Target, an abasic site processing protein from Sphingobacteriaceae: MCYHAQQKASAKKLQNDFKRTMINTESYEEQHHSNGFSHKNFAVIANIEGVDALHLFNWGLIPFWVKTTSDARKLSNNTLNAKSETIFDLASFKTSISSKRCVIPLTGFYESRDIDGVKYPYFIYPRNSDYFLVGGIYSSWKNKDTDETIKTFSIITTPSNELMTQIHNVKQRMPLILKQSDVDTWIDPTLPRQSIIDLMQPHADEEMAAYTVSKDVNSSKVQSDRNDITTRIDYEGVSQFC

Starting design, a 65-residue minibinder: ETKEDIIERENELFNELEEAAEADDEDPDDEDLAERADKLYSEYMDFLDKYFSEDNGDYLEEIFQ

Co-folded model of the target and the binder:
């Protein structure tokens, strides 16, 4: 499943590249590596009540009716990803997919290959662009403990393409990756259900590259949000795709 | 009890709770709506504690991820 992401681009670069203002820019932080279970904020493209902008969303969808921070964390640990195959059938996701879609521009993501019970993490990045445009869904939650309203998101996943089948060989999932030309359509809250389904297709291999990196990506004990986390590390008998 | 049965029950509880919460938000002075929403919230959170607090998270991966 897709739990490891990189958004390493300045707020200025994101705003220029996507021709959008970023809301709360002062709170934006670049991330070399984010584990989804740490529930960090990402810059996300969405059209919220007519405001088409870069917003800061928290990873892990929280339903609006959740009462406490403790209960919110329980739910958000389970909503980091939404499978495209069941997103319309699961109560947690069906309302959001209908009218609350978003795009998360990632500079890359991480996924592990299992070889004889050993996990080898890859950094996966776009060959010919600065970003994967990852499809997602969002919800709004008012935290009654803090009186703060936050937006939260899930990454949509699809079956793997040929490359990701080799890398993510156990679960064979990948993020939903959209074309640049489909971003405005995808975030339109009035997009019909069949059009949403048509856009949820696996990304082609030829636009992706990957190489192996430090196993620190998968560690709960080591700081992995650091500049050198994407330094290539070769492991004996483990192929590269770059 | 099968994984499909657990998923179906989770969906039913979630749907009922969401509908009750929406109704309560639309008419916040109706005490019957508030009581129903509170009851369903407790039932849903109890359901999660029963099925999603297991050390093995296979159901979590099957349902959401």
């Amino acid at each position: 499943m897709c739990y490891h992401a990189q958004q390493k681009a300045s707020a200025k670069k994101l705003q220029n590249d996507f021709k959008r203002t970023m809301i709360n820019t002062e709170s934006y932080e670049e991330q070399h590596h984010s584990n989804g279970f740490s529930h960090k904020n990402f810059a996300v493209i969405a059209n919220i009540e007519g405001v088409d902008a870069l917003h800061l969303f928290n990873w892990g969808l929280i339903p609006f009716w959740v009462k406490t921070t403790s209960d919110a964390r329980k739910l958000s640990n389970n909503t980091l990803n939404a499978k495209s195959e069941t997103i319309f059938d699961l109560a947690s996701f069906k309302t959001s997919i209908s009218s609350k879609r978003c795009v998360i521009p990632l500079t890359g993501f991480y996924e592990s290959r299992d070889i004889d019970g050993v996990k080898y993490p890859y950094f996966i990045y776009p060959r010919n662009s600065d970003y994967f445009l990852v499809g997602g869904i969002y919800s709004s939650w008012k935290n009654k403990d803090t009186d703060e309203t936050i937006k939260t998101f899930s990454i949509i996943t699809t079956p793997s393409n040929e490359l990701m089948t080799q890398i993510h060989n156990v679960k064979q999932r990948m993020p939903l990756i959209l074309k640049q030309s489909d971003v405005d359509t995808w975030i339109d809250p009035t997009l019909p259900r069949q059009s949403i389904i048509d856009l949820m297709q696996p990304h082609a291999d030829e636009e992706m590259a990957a190489y192996t990196v430090s196993k620190d990506v998968n560690s709960s004990k080591v700081q992995s949000d650091r500049n050198d986390i994407t330094t290539r590390i070769d492991y004996e008998g483990v192929s590269q795709f770059c | 009890e099968t994984k499909e049965d657990i998923i179906e029950r989770e969906n039913e509880l979630f749907n009922e709770l969401e509908e009750a919460a929406e109704a309560d938000d639309e008419d916040p002075d109706d005490e019957d709506l508030a009581e129903r929403a509170d009851k369903l919230y407790s039932e849903y959170m109890d359901f999660l504690d029963k099925y999603f607090s297991e050390d093995n998270g296979d159901y979590l991966e099957e349902i959401f991820q």

The site centres on the target's loop from Pro63 to Lys67. Binder helices 1 and 2 surround its Trp65, helix 2 continues along the target helix bearing Asp71, Lys74 and Leu75, and helix 3 reaches the target's Asn78 and Lys171. All structures here are predictions, and every effect on binding is computed from them rather than measured. Replaced residues always belong to the binder.

The first mutant has arginine in place of Ile7 and aspartate in place of Glu18. Predicted binding is improved. Glu18 lay against the target's Phe64 and Trp65, whereas the shorter aspartate hydrogen-bonds to target Trp65 and Ser92. Ile7 only grazed target Leu90, and the arginine finds no lasting partner. The new hydrogen bonds may help, but the binder also shifts, so neither replacement can be credited alone. This becomes the parent sequence.

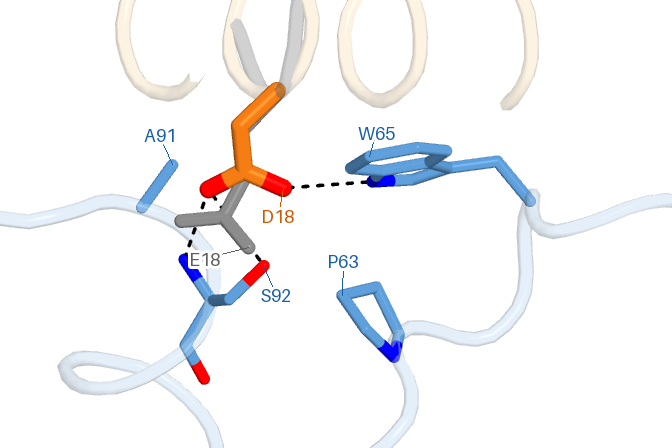
Aspartate in place of Glu18 near target Trp65, Ala91 and Ser92, with the old side chain gray, the new one orange and target residues blue. Dashes in these pictures mark polar contacts in a single prediction; only those that persist from model to model count as bonds in the text.

With tyrosine in place of Ala37 and leucine in place of Phe64, predicted binding is sharply reduced. The binder docks differently. Its Phe64 rested on the target's Tyr3, Phe37, Asn77 and Asn78, but the leucine lands on target Trp65, while the new tyrosine meets target Phe37. Such a rearrangement says little about either side chain alone. The parent sequence stays.

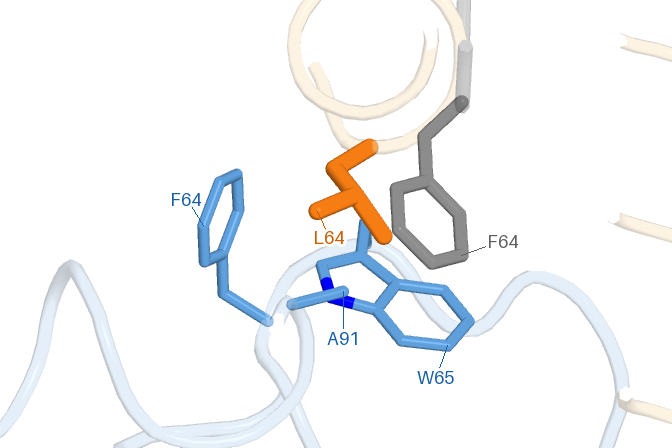
Leucine in place of binder Phe64, with the target's Phe64, Trp65 and Ala91.

Aspartate in place of Asn15, together with glutamate in place of Asp25, reduces predicted binding. Position 15 moves from target Leu90 to Ala91, and position 25 stays on target Phe64. Binder Asp18 no longer packs against target Trp65, but the contacts offer no clear cause. Neither replacement is kept.

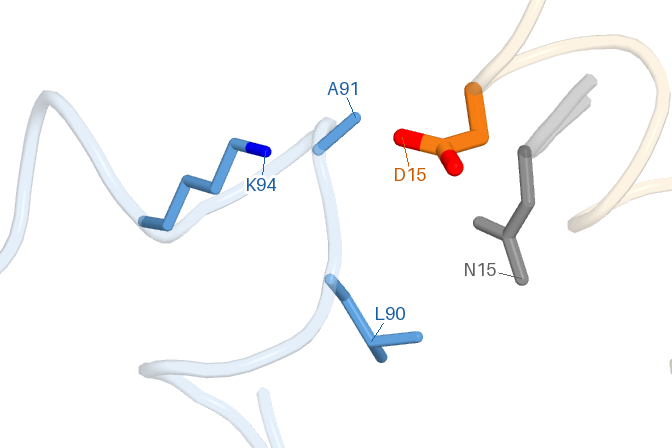
Aspartate in place of Asn15, near target Leu90, Ala91 and Lys94.

The next mutant has aspartate in place of Glu19, phenylalanine in place of Leu48 and tyrosine in place of Phe64. Predicted binding is essentially unchanged. The ring at 48 keeps leucine's contacts with target Lys74 and Leu75 and adds Asn78. In a shifted pose, however, binder Tyr64 loses the packing its predecessor had, and position 19 loses a marginal touch on target Ala91. Gains and losses may cancel, and the parent sequence stands.

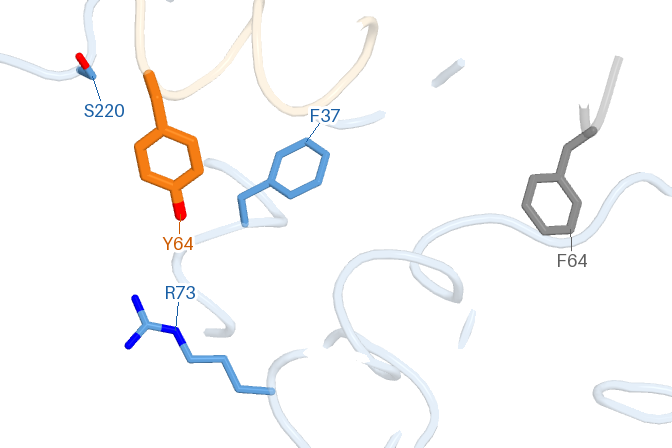
Tyrosine in place of binder Phe64, with target Phe37, Arg73 and Ser220.

Arginine in place of Glu22, glutamate in place of Asp25 and tyrosine in place of Leu48 give improved predicted binding. Like the leucine, Tyr48 packs against target Lys74 and Leu75, but it also hydrogen-bonds to the Lys74 backbone and to Asn78. A ring with a polar tip plausibly suits this partly greasy, partly polar patch. Positions 22 and 25 still lean on target Phe64, with Arg22 trading target Ala91 for Thr95 as the binder shifts. All three replacements enter the parent sequence, their separate shares unknown.

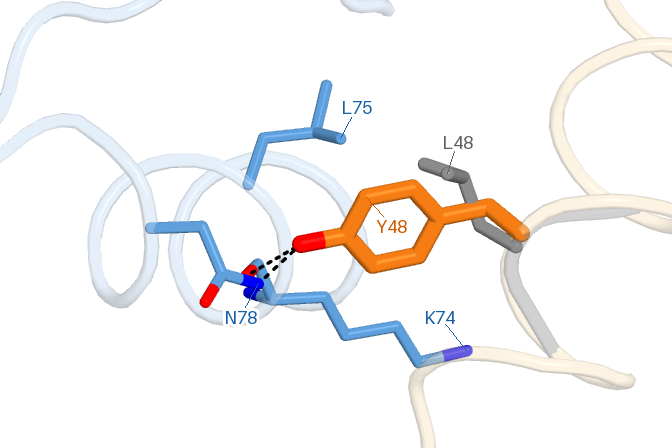
Tyrosine in place of Leu48, with target Lys74, Leu75 and Asn78.

Predicted binding is greatly reduced by leucine in place of Asp18, tyrosine in place of Leu60 and alanine in place of Glu61. Leucine cannot make aspartate's hydrogen bond to target Trp65 and settles against target Phe64 and Thr95 instead. Position 60 still meets target Asn78, and position 61 remains peripheral. Losing the polar group at 18, or two negative charges near a lysine-rich site, could contribute. The mutant is dropped.

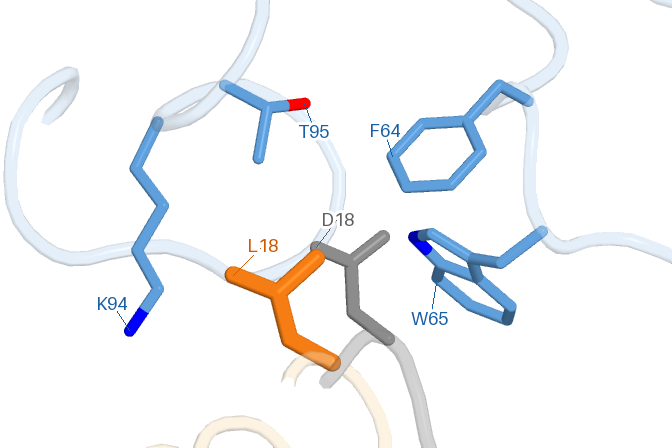
Leucine in place of Asp18, among target Phe64, Trp65, Lys94 and Thr95.

For methionine in place of Glu10, leucine in place of Asn11 and methionine in place of Tyr48, predicted binding is again much reduced. Asn11 hydrogen-bonded to the backbone of target Ala91, which a leucine side chain cannot do. Met48 only brushes target Lys74, giving up the tyrosine's packing and hydrogen bonds. The binder shifts, and Met10 reaches target Asn78, apparently too little to offset losses on both helices. The parent sequence is retained.

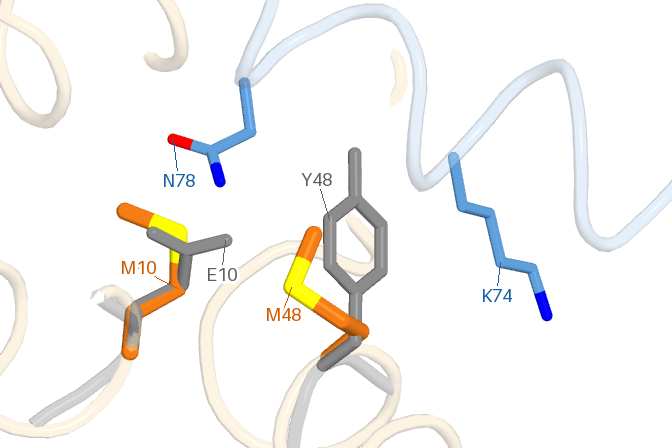
Methionines in place of Tyr48 and Glu10, with target Lys74 and Asn78.

A mutant with alanine in place of Leu60 and leucine in place of Phe64 shows improved predicted binding. Both old side chains packed on target Asn78. Leu64 still does, while Ala60 hardly reaches it, and binder Asp58 and Glu61 gain salt bridges to target Lys171. Less bulk may let helix 3 settle where its acids can reach that lysine. Leucine at 64 thus fares differently here than in the second mutant. Both replacements are carried forward.

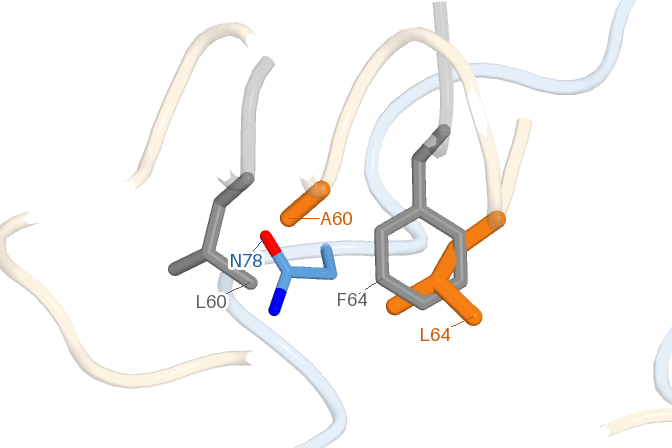
Leucine in place of binder Phe64 and alanine in place of Leu60, beside target Asn78.

Glutamate in place of Arg22 and phenylalanine in place of Leu64 restore two starting residues, and predicted binding is reduced. Each keeps its partner, target Phe64 and Asn78 respectively. Elsewhere, binder Asp58 loses target Lys171 and binder Glu61 loses target Tyr3. This fits the idea that bulk unsettles helix 3, though the charge reversal at 22 may also matter. The parent sequence remains.

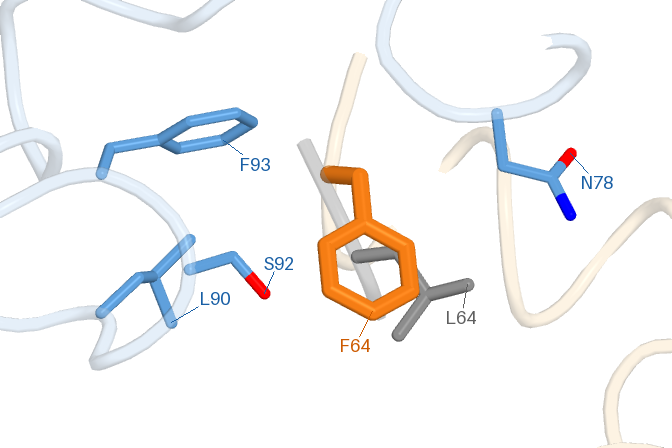
Phenylalanine in place of Leu64, near target Asn78, Leu90, Ser92 and Phe93.

Threonine in place of Leu17 and tyrosine in place of Ala37 leave predicted binding about unchanged. The smaller threonine still touches target Trp65. Where alanine had no steady partner, Tyr37 packs against target Trp65 and Lys67 and hydrogen-bonds to the Trp65 backbone. The added contacts bring no net gain, and the pair is not adopted.

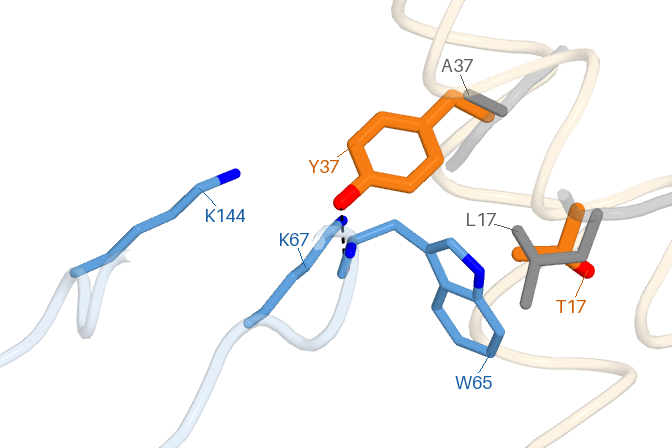
Tyrosine in place of Ala37 and threonine in place of Leu17, with target Trp65, Lys67 and Lys144.

With glutamate in place of Tyr41 and tyrosine in place of Glu61, predicted binding is reduced. Tyr41 lay across target Trp65, Val66 and Lys67 and hydrogen-bonded to Asp71. The glutamate gains a salt bridge to Lys67, but loses Val66 and brings a like charge close to Asp71. Tyr61 gives up the salt bridge to target Lys171 and the hydrogen bond to target Tyr3. Either replacement could be responsible, and both are discarded.

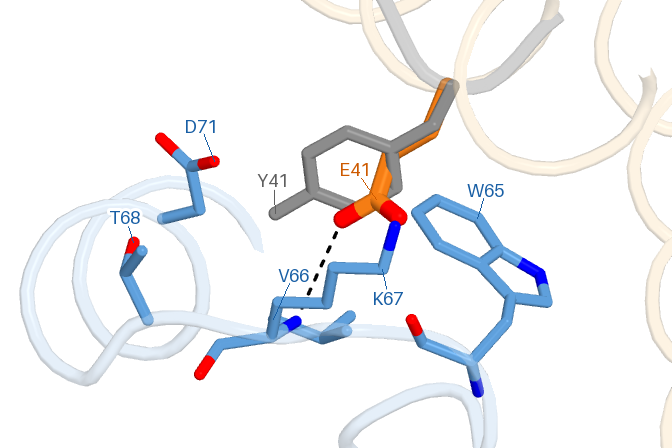
Glutamate in place of Tyr41, with target Trp65, Val66, Lys67 and Asp71.

Predicted binding holds roughly level with aspartate in place of Asn15 and alanine in place of Glu16. The hydrogen bond from position 15 to target Lys94 becomes a salt bridge, perhaps an even exchange once the cost of desolvating a charge is paid. Position 16 has no steady contact either way. The parent sequence stays.

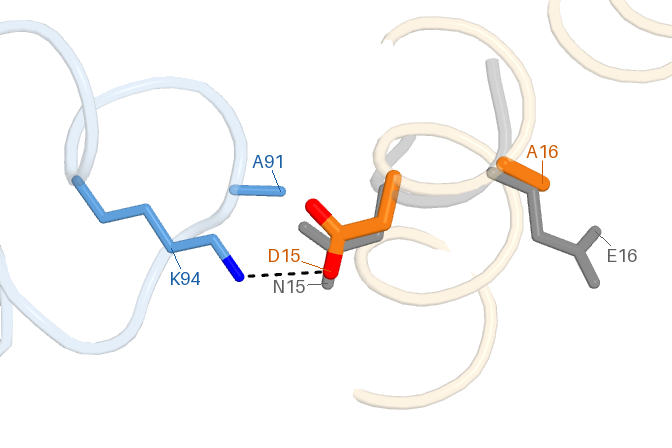
Aspartate in place of Asn15 and alanine in place of Glu16, with target Ala91 and Lys94.

Another mutant combines aspartate in place of Asn15, glutamate in place of Asp18 and phenylalanine in place of Tyr48. Predicted binding is about the same. Asp15 again pairs with target Lys94. Glu18 packs on target Phe64 and Trp65 without aspartate's hydrogen bond, and Phe48 keeps target Lys74 and Leu75 without tyrosine's. Those bonds therefore seem dispensable here, provided the packing survives. Nothing is carried forward.

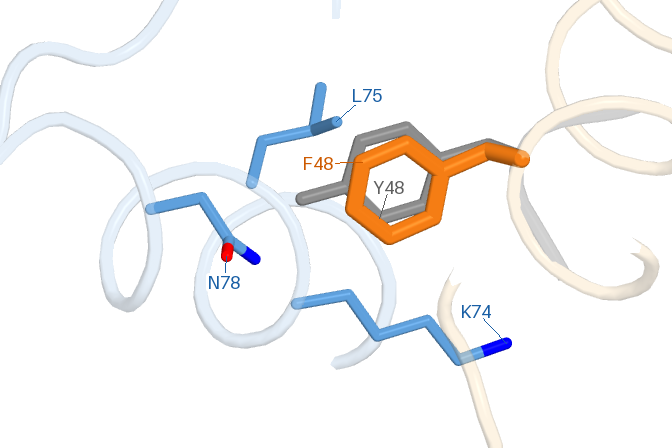
Phenylalanine in place of Tyr48, with target Lys74, Leu75 and Asn78.

Tyrosine in place of Ala37, now with valine in place of Ile63, has no appreciable effect on predicted binding. Tyr37 again engages target Trp65 and Lys67, while binder Asp18 loses its hydrogen bond to Trp65, possibly offsetting this. Either side chain at 63 merely skims target Leu90. The parent sequence stands.

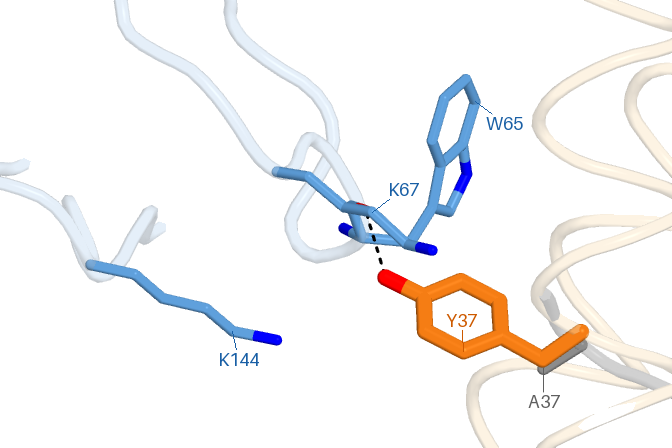
Tyrosine in place of Ala37, with target Trp65, Lys67 and Lys144.

With tyrosine in place of Ala37 and glutamate in place of Lys39, predicted binding is practically unchanged. Position 39 has no steady partner with either charge. Tyr37 makes the same contacts with target Trp65 and Lys67, and binder Asp18 again loses its hydrogen bond. This mutant is also set aside.

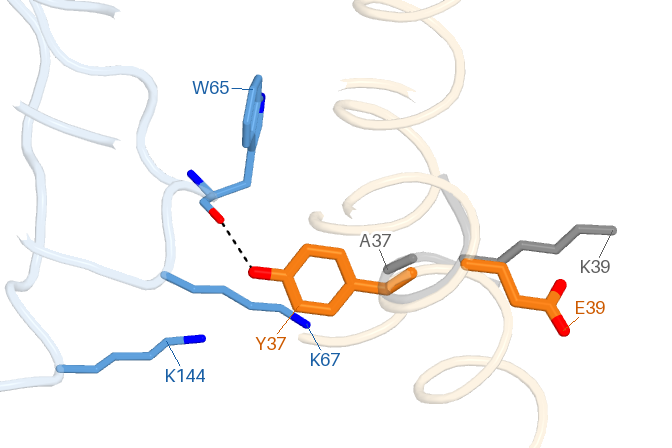
Tyrosine in place of Ala37 in the mutant with glutamate at 39, near target Trp65, Lys67 and Lys144.

The best design is the eighth mutant, which differs from the start by Arg7, Asp18, Arg22, Glu25, Tyr48, Ala60 and Leu64. Its predicted binding is greatly improved over the starting design, and its modelled interface is confident.

Final sequence: ETKEDIRERENELFNELDEAARADEEDPDDEDLAERADKLYSEYMDFYDKYFSEDNGDYAEEILQ

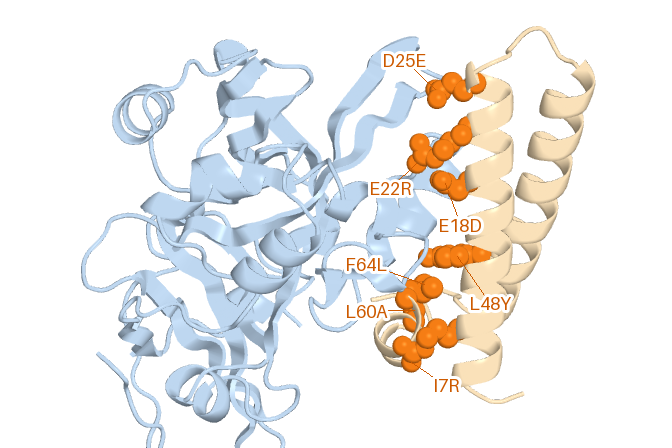
The final complex, with the target pale blue, the binder pale orange and side chains that differ from the start as orange spheres.

The predictions favor a binder that encloses target Trp65 with Phe14, Leu17, Ala21, Tyr41 and Tyr44, with aspartate or glutamate at 18. Binder Asn11 holds the backbone of target Asp89 and Ala91, and asparagine or aspartate at 15 meets target Lys94. On helix 2, they favor tyrosine at 41 and an aromatic ring at 48 against target Lys74 and Leu75. Binder acids at 38, 49, 58 and 61 pair with target Lys67, Lys74 and Lys171, and the smaller pair Ala60 and Leu64 suits the space by target Asn78.

The choices to avoid, each seen only alongside other replacements, are leucine at 11 or 18, methionine at 48, an acid at 41 beside target Asp71, and removal of the acid at 61. Extra contacts from a tyrosine at 37 bring no predicted benefit.